# Side-chain substitutions in a minibinder against TsaE

The target is the bacterial tRNA threonylcarbamoyladenosine biosynthesis protein TsaE.

Target sequence: MNLKVDNIKETILIGELIGKTLSKGSIIALNGNLGAGKTVLVKGIARGLGVDEEPNSPTFVILNTYEGKYPLFHFDFYRLSSASELEDLNYKDYFYNDGISVVEWAERIKEVFPESAICIEIEIPDDIGNDSPVELRDIRIKGEEKWLLLFKNTVEQVLQT

Starting binder sequence: RRVTPADATRLYDENDGDLELLSDALARNGARLIMLRHNRRRYIFGFLVDGEMLEIDVPRRPR

In silico complex, binder last:
């Protein structure tokens, strides 16, 4: 599924709709370059899960957890050098939990993700012209067919109305 | 000497609840802040010392 968003508010809205449609135990691998909007999307997801506090992603902490409809396990892999650091955290206790795992910089350690993980790429389009919105983003979403259909229908209903 | 939960609590208090300063102080003492559980009024920190995960529970402080 491919989406274009024109501004920060739309990025947050897409995140919110993701959070509202996720099943317990979902794992999101979130990829994109620095400044692409990964943390903005995570703030949206947290809102959709009913988390009262906006996630911050301080790079000095690997895992931040929040209370919501489900527990939110917000990982940031930016500073990780190897999967062994995740083993010290017992990361599987979070990935294979009834909570929601959202992983920024997931590409740093690709091998830890199951095939069932939702993969999201957020990018600044390479061919931005002078009249393009500065906050224009491409969002690509891959996941299980049942969830993708639910999410797609939800997005179409909200953005068309 | 190895950082204990009491040492980590003291470092948190000495740094007036600043999480970045706590992280730096733990690192200087051979520990690593790796997990933070957010609660409205409290933080629960997870930190590593010599491959062992230790936790502390402290009140949040305004900056």
């Amino acid at each position: 599924m491919n989406l274009k968003v024109d501004n920060i508010k739309e990025t947050i809205l897409i995140g919110e709709l993701i959070g509202k449609t996720l099943s317990k135990g979902s794992i999101i691998a979130l990829n994109g370059n620095l400044g692409a909007g990964k943390t903005v999307l995570v703030k949206g997801i947290a809102r959709g899960l009913g988390v009262d506090e906006e996630p911050n992603s301080p790079t000095f902490v690997i895992l931040n957890t929040y209370e919501g409809k489900y527990p939110l396990f917000h990982f940031d892999f930016y500073r990780l050098s190897s999967a062994s650091e995740l083993e010290d955290l017992n990361y599987k206790d979070y990935f294979y939990n009834d909570g929601i795992s959202v992983v920024e910089w997931a590409e740093r350690i690709k091998e830890v993700f199951p095939e069932s993980a939702i993969c999201i790429e957020i990018e600044i389009p390479d061919d931005i012209g002078n009249d393009s919105p500065v906050e224009l983003r491409d969002i690509r979403i891959k996941g299980e067919e049942k969830w993708l259909l639910l999410f797609k229908n939800t997005v179409e209903q909200v953005l068309q109305t | 000497r190895r950082v204990t939960p009491a040492d980590a609590t003291r470092l948190y208090d000495e740094n007036d609840g600043d999480l970045e300063l706590l992280s730096d102080a733990l690192a200087r003492n051979g520990a690593r802040l790796i997990m933070l559980r957010h609660n409205r009024r409290r933080y629960i920190f997870g930190f590593l010392v010599d491959g062992e995960m230790l936790e502390i529970d402290v009140p949040r402080r305004p900056r």

All structures and binding effects here are computed rather than measured, with a model's rating of the interface used to compare mutants.

## The binder's sheet and its flanking loops

The first mutant, M53W/R60E, ranks lower than the starting design, which remains the current lead. Originally, Met53 on the binder's third strand touches target Leu89, and loop residue Arg60 forms a salt bridge with target Glu53. The mutant cannot be placed reliably. Charge repulsion and the bulk of tryptophan are both plausible causes.

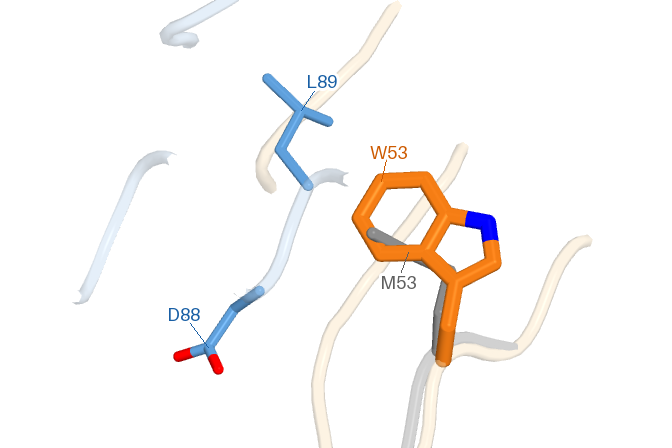
M53W laid onto the earlier pose, with the old side chain gray, the new one orange, and target Asp88 and Leu89 blue. Throughout, dashed lines are the polar contacts of just the one model drawn; a bond that most other predictions lack is treated as absent in the text.

I34T/H38Y is predicted to bind far worse. Both positions lie on the binder's first strand, which pairs with the target backbone. In the lead, Ile34 rests against target Ile62 and Leu89, while His38 hydrogen-bonds to target Glu53, Asn64 and Tyr66. The mutant's placement is uncertain, but threonine offers less hydrophobic surface, and tyrosine may not fit the histidine's polar site.

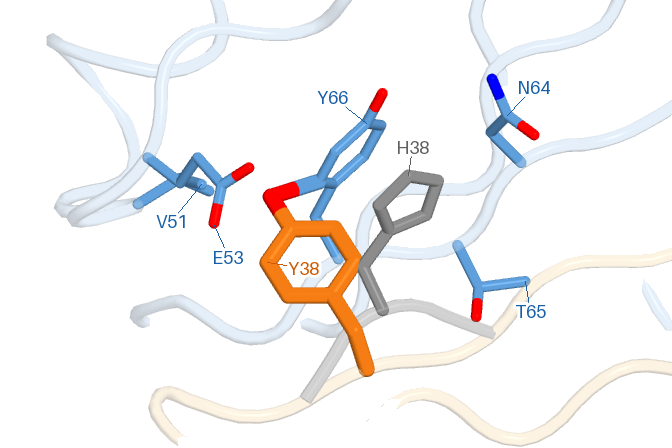
H38Y beside target Glu53, Asn64, Thr65 and Tyr66.

I34V ranks about the same and is not kept. Valine preserves the backbone hydrogen bonds to target Ile62 and Leu63 and still touches Ile62 and Leu89, so isoleucine's extra carbon seems dispensable.

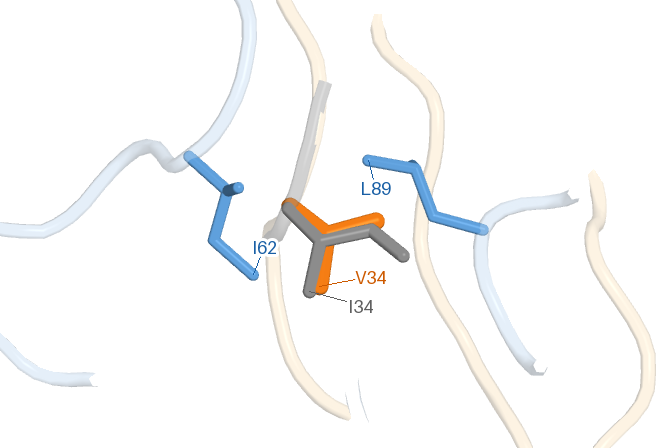
I34V with target Ile62 and Leu89.

For I34F/M35F, the predicted effect is negative. Binder Met35 normally lies against target Leu63, next to the backbone pairing made by binder Ile34. No dependable arrangement emerges for the mutant. Aromatic rings may crowd the paired strands, although neither substitution can be singled out.

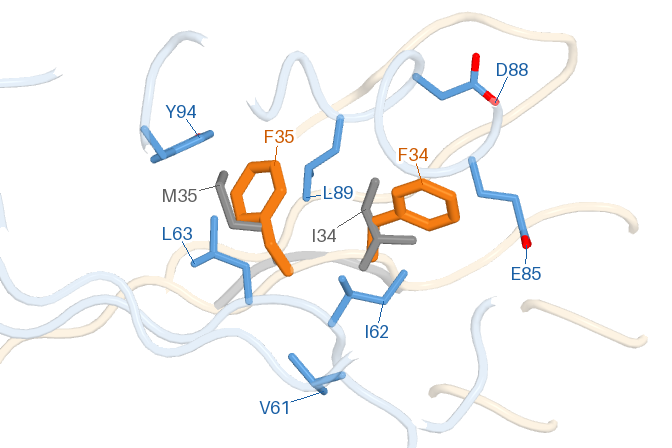
I34F/M35F among target residues including Ile62, Leu63, Leu89 and Tyr94.

M35W alone is also inferior by the score. Its contacts cannot be read with confidence, but a large, rigid ring presumably fits beside target Leu63 less readily than flexible methionine does.

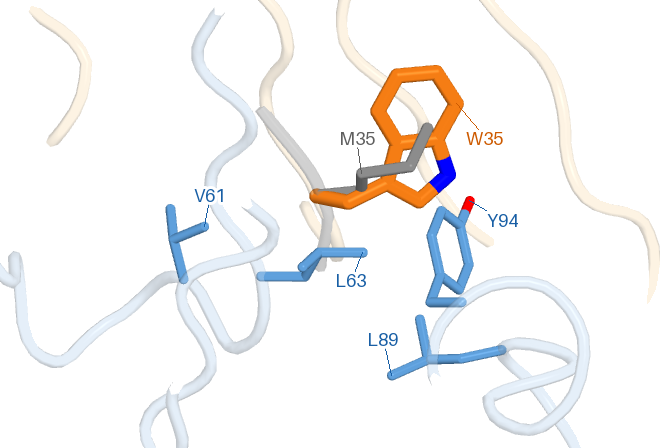
M35W near target Val61, Leu63, Leu89 and Tyr94.

## Along the target strand from Leu63 to Tyr66

L36I ranks far higher and becomes the current lead. This first-strand residue keeps its backbone hydrogen bonds to target Leu63 and Thr65 and gains a contact with target Val61, while binder His38 loses its hydrogen bond to target Tyr66. Isoleucine is the same size as leucine but branches at the beta carbon, a shape that favors strands. It may therefore steady the pairing as well as improve the hydrophobic fit.

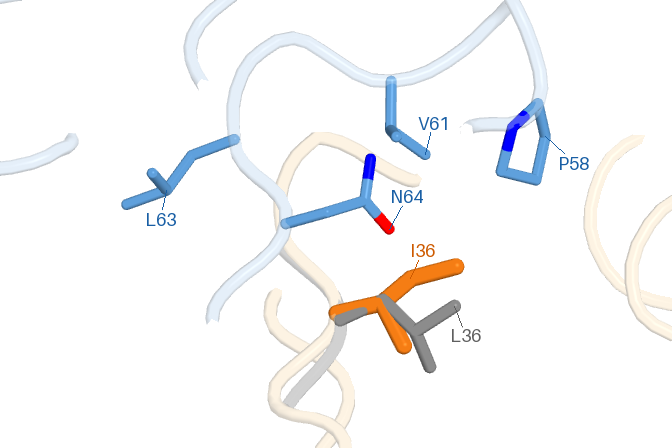
L36I with target Pro58, Val61, Leu63 and Asn64.

Made on this new lead, R32Y/H38N ranks far worse. At one end of the first strand, Arg32 forms a salt bridge with target Glu85 and hydrogen-bonds to target Ser81 and the Arg79 backbone. At the other, His38 hydrogen-bonds to target Glu53 and Asn64. The mutant gives no trustworthy complex. Tyrosine lacks the charge and asparagine lacks the ring, so either end may be loosened.

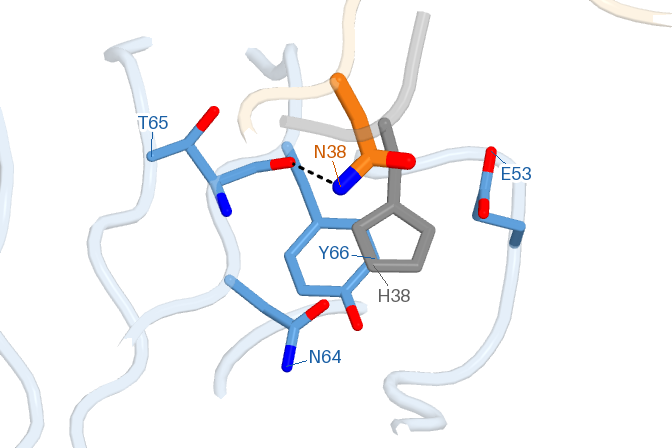
H38N beside target Glu53, Asn64, Thr65 and Tyr66.

I34L/N39R is predicted to bind better, and both substitutions join L36I in the current lead. In the loop after the first strand, Asn39 had a hydrogen bond to target Glu67, whereas Arg39 lies against that glutamate and forms a salt bridge. Leu34 keeps the backbone pairing but gives up isoleucine's packing against target Ile62 and Leu89, and binder Arg40 loses a salt bridge to target Asp52. The new charge pair is a plausible source of the gain, but neither substitution is tested alone.

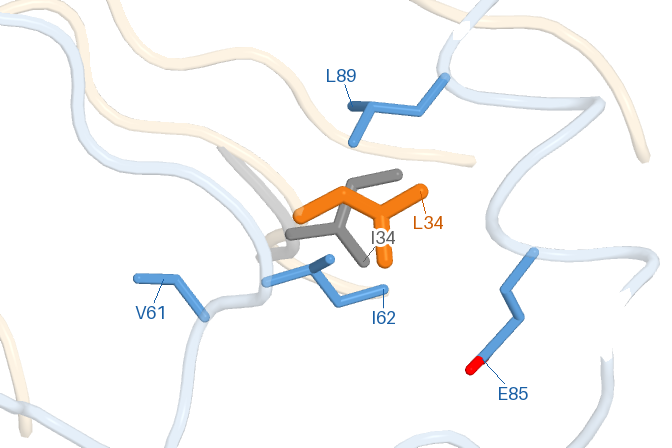
I34L with target Val61, Ile62, Glu85 and Leu89.

With I36T, the design ranks lower. The backbone hydrogen bonds survive, but residue 36 loses touch with target Val61, and binder His38 no longer nestles against target Thr65. Threonine is also beta-branched, which suggests that branching is not enough and the side chain must be hydrophobic too.

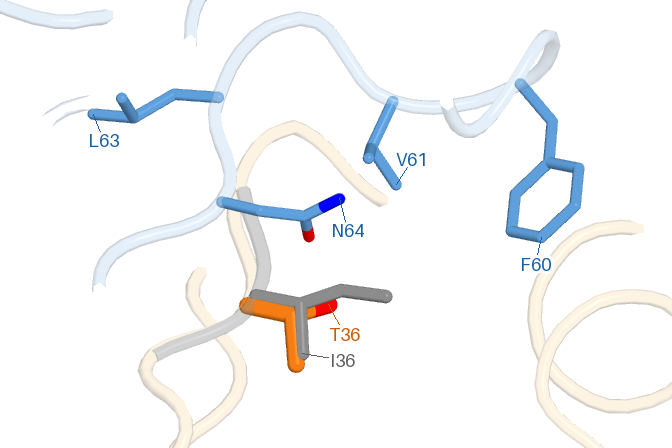
I36T near target Phe60, Val61, Leu63 and Asn64.

## The strand pairing and the helix around target Asp88

H38L/M53Y has a large negative predicted effect. Leu38 retains its backbone bond to target Thr65 and still touches Glu53, Asn64 and Tyr66, but it cannot make histidine's hydrogen bonds to Glu53 and Asn64. Tyr53 settles against target Leu89, which Met53 only grazes in the lead. The lost hydrogen bonds seem the likelier cause, although the tyrosine may contribute.

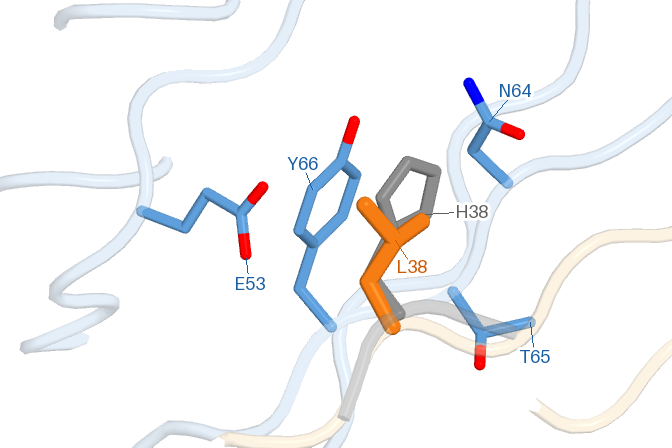
H38L with target Glu53, Asn64, Thr65 and Tyr66.

L48N is predicted to bind far worse. Leu48, on the second strand, leans on target Asp88, whereas asparagine makes no lasting target contact and the binder shifts. Binder Leu34 loses its backbone bonds to target Ile62 and Leu63, and binder Leu33 leaves target Val61. Both now meet target Arg79, while binder Met35 pairs with the backbone of target Phe60. A polar residue here may disturb the packing that positions the first strand.

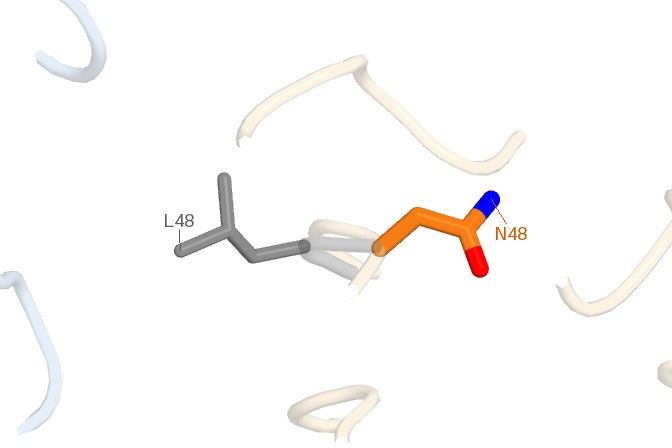
L48N with the old binder laid onto the new pose and no target residue close enough to be drawn.

L34K/I36V ranks worse than the current lead. Lys34 gains a salt bridge to target Glu85 and touches Ile62, Val36 still reaches target Val61, and both keep their backbone bonds. These contacts do not explain the decline, and they show that an added salt bridge does not guarantee a better rank.

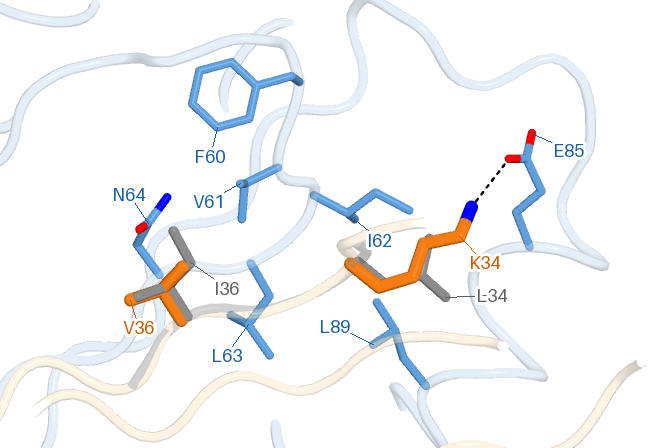
L34K/I36V among target residues including Val61, Ile62, Leu63 and Glu85.

The predicted effect of R39K/L48I is roughly neutral, so the lead is unchanged. Lys39 maintains the salt bridge to target Glu67 without arginine's close packing, and Ile48 maintains the contact with target Asp88. Binder Arg37 also comes to rest against target Thr65. Each substitution conserves the character of its position, which probably explains the tolerance.

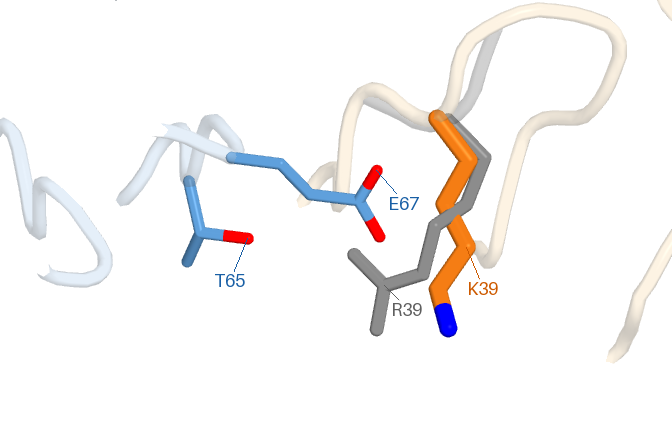
R39K beside target Thr65 and Glu67.

L48V likewise ranks about level with the lead and is not carried forward. Valine has no consistent contact with the target, and binder Arg37 again meets target Thr65. Since valine and asparagine both lose the contact with target Asp88, that loss alone cannot account for the L48N result. Hydrophobic character at position 48 appears to matter more, perhaps within the binder's own fold.

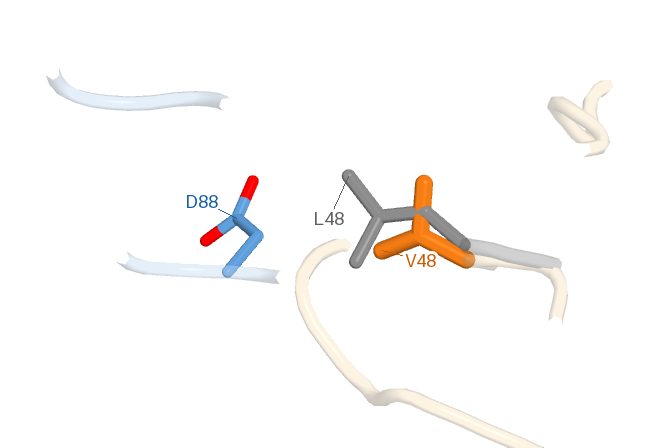
L48V with target Asp88.

## Around target Glu85, Val61 and Phe60

R32I/I36L is far inferior by the score. Ile32 gives up arginine's bonds to target Ser81 and Glu85, and the return to Leu36 removes the contact with target Val61. Binder Met53 gains a contact with target Leu89, which does not compensate. The earlier L36I result suggests that reverting is costly in itself, so the share due to Arg32 remains unknown.

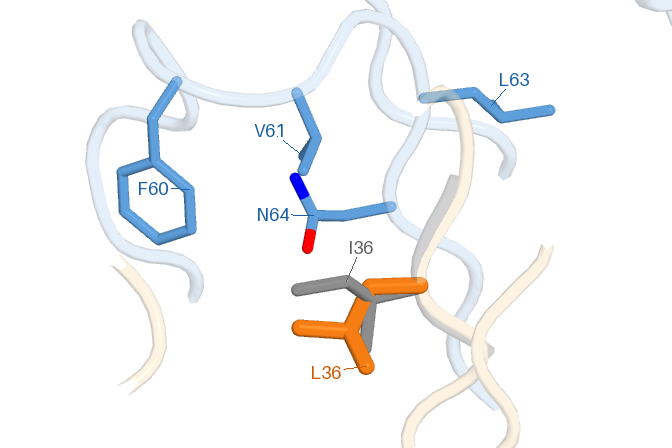
I36L near target Phe60, Val61, Leu63 and Asn64.

T9V/L19P leaves predicted binding essentially unchanged and is not adopted. Position 9, in the first helix, has no regular target contact with either side chain. In the second helix, Pro19 touches target Phe60 as leucine did. Binder Ile36 gains a contact with Phe60, while binder His38 loses its packing against target Thr65. Proline often disrupts helices, but no clear penalty appears in this pair.

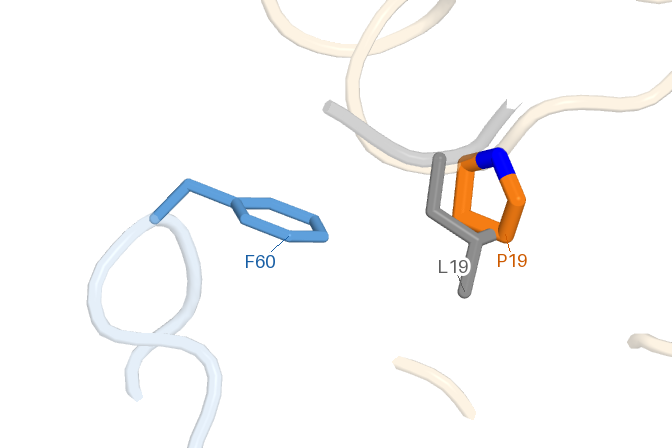
L19P beside target Phe60.

## The interface as a whole

The best design overall carries I34L/L36I/N39R. It ranks far higher than the starting design, and its interface is predicted with confidence.

Final binder sequence: RRVTPADATRLYDENDGDLELLSDALARNGARLLMIRHRRRRYIFGFLVDGEMLEIDVPRRPR

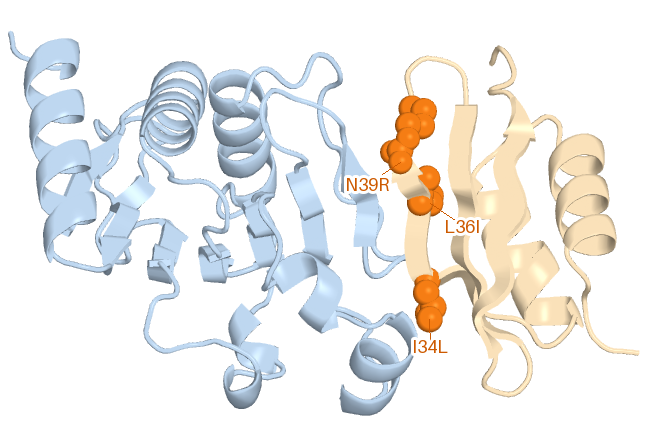
The final complex, with the target pale blue, the binder pale orange, and the side chains changed by I34L/L36I/N39R as orange spheres.

The predictions favor a binder strand whose positions 34, 36 and 38 pair with the backbone of target Ile62, Leu63 and Thr65. The clearest side-chain preference is for hydrophobic, beta-branched isoleucine at 36, against target Val61. Position 34 accommodates aliphatic residues, and flexible Met35 suits target Leu63. Binder Leu19, Glu20, Ser23 and Leu33 gather around target Phe60, though their preferences are largely untested.

Around this center, the favored design meets acidic target residues with polar or positive side chains: Arg32 at target Glu85, His38 and Arg60 at target Glu53, and arginine or lysine at 39 opposite target Glu67. The evidence for these comes from paired substitutions, so their individual weights are uncertain. Position 48 does best with an aliphatic side chain, whether leucine, isoleucine or valine.

The predictions argue against tryptophan at 35, leucine or threonine at 36, and asparagine at 48. With less certainty, they also discourage phenylalanine or lysine at 34, replacing His38, and removing the positive charge at 32 or 60.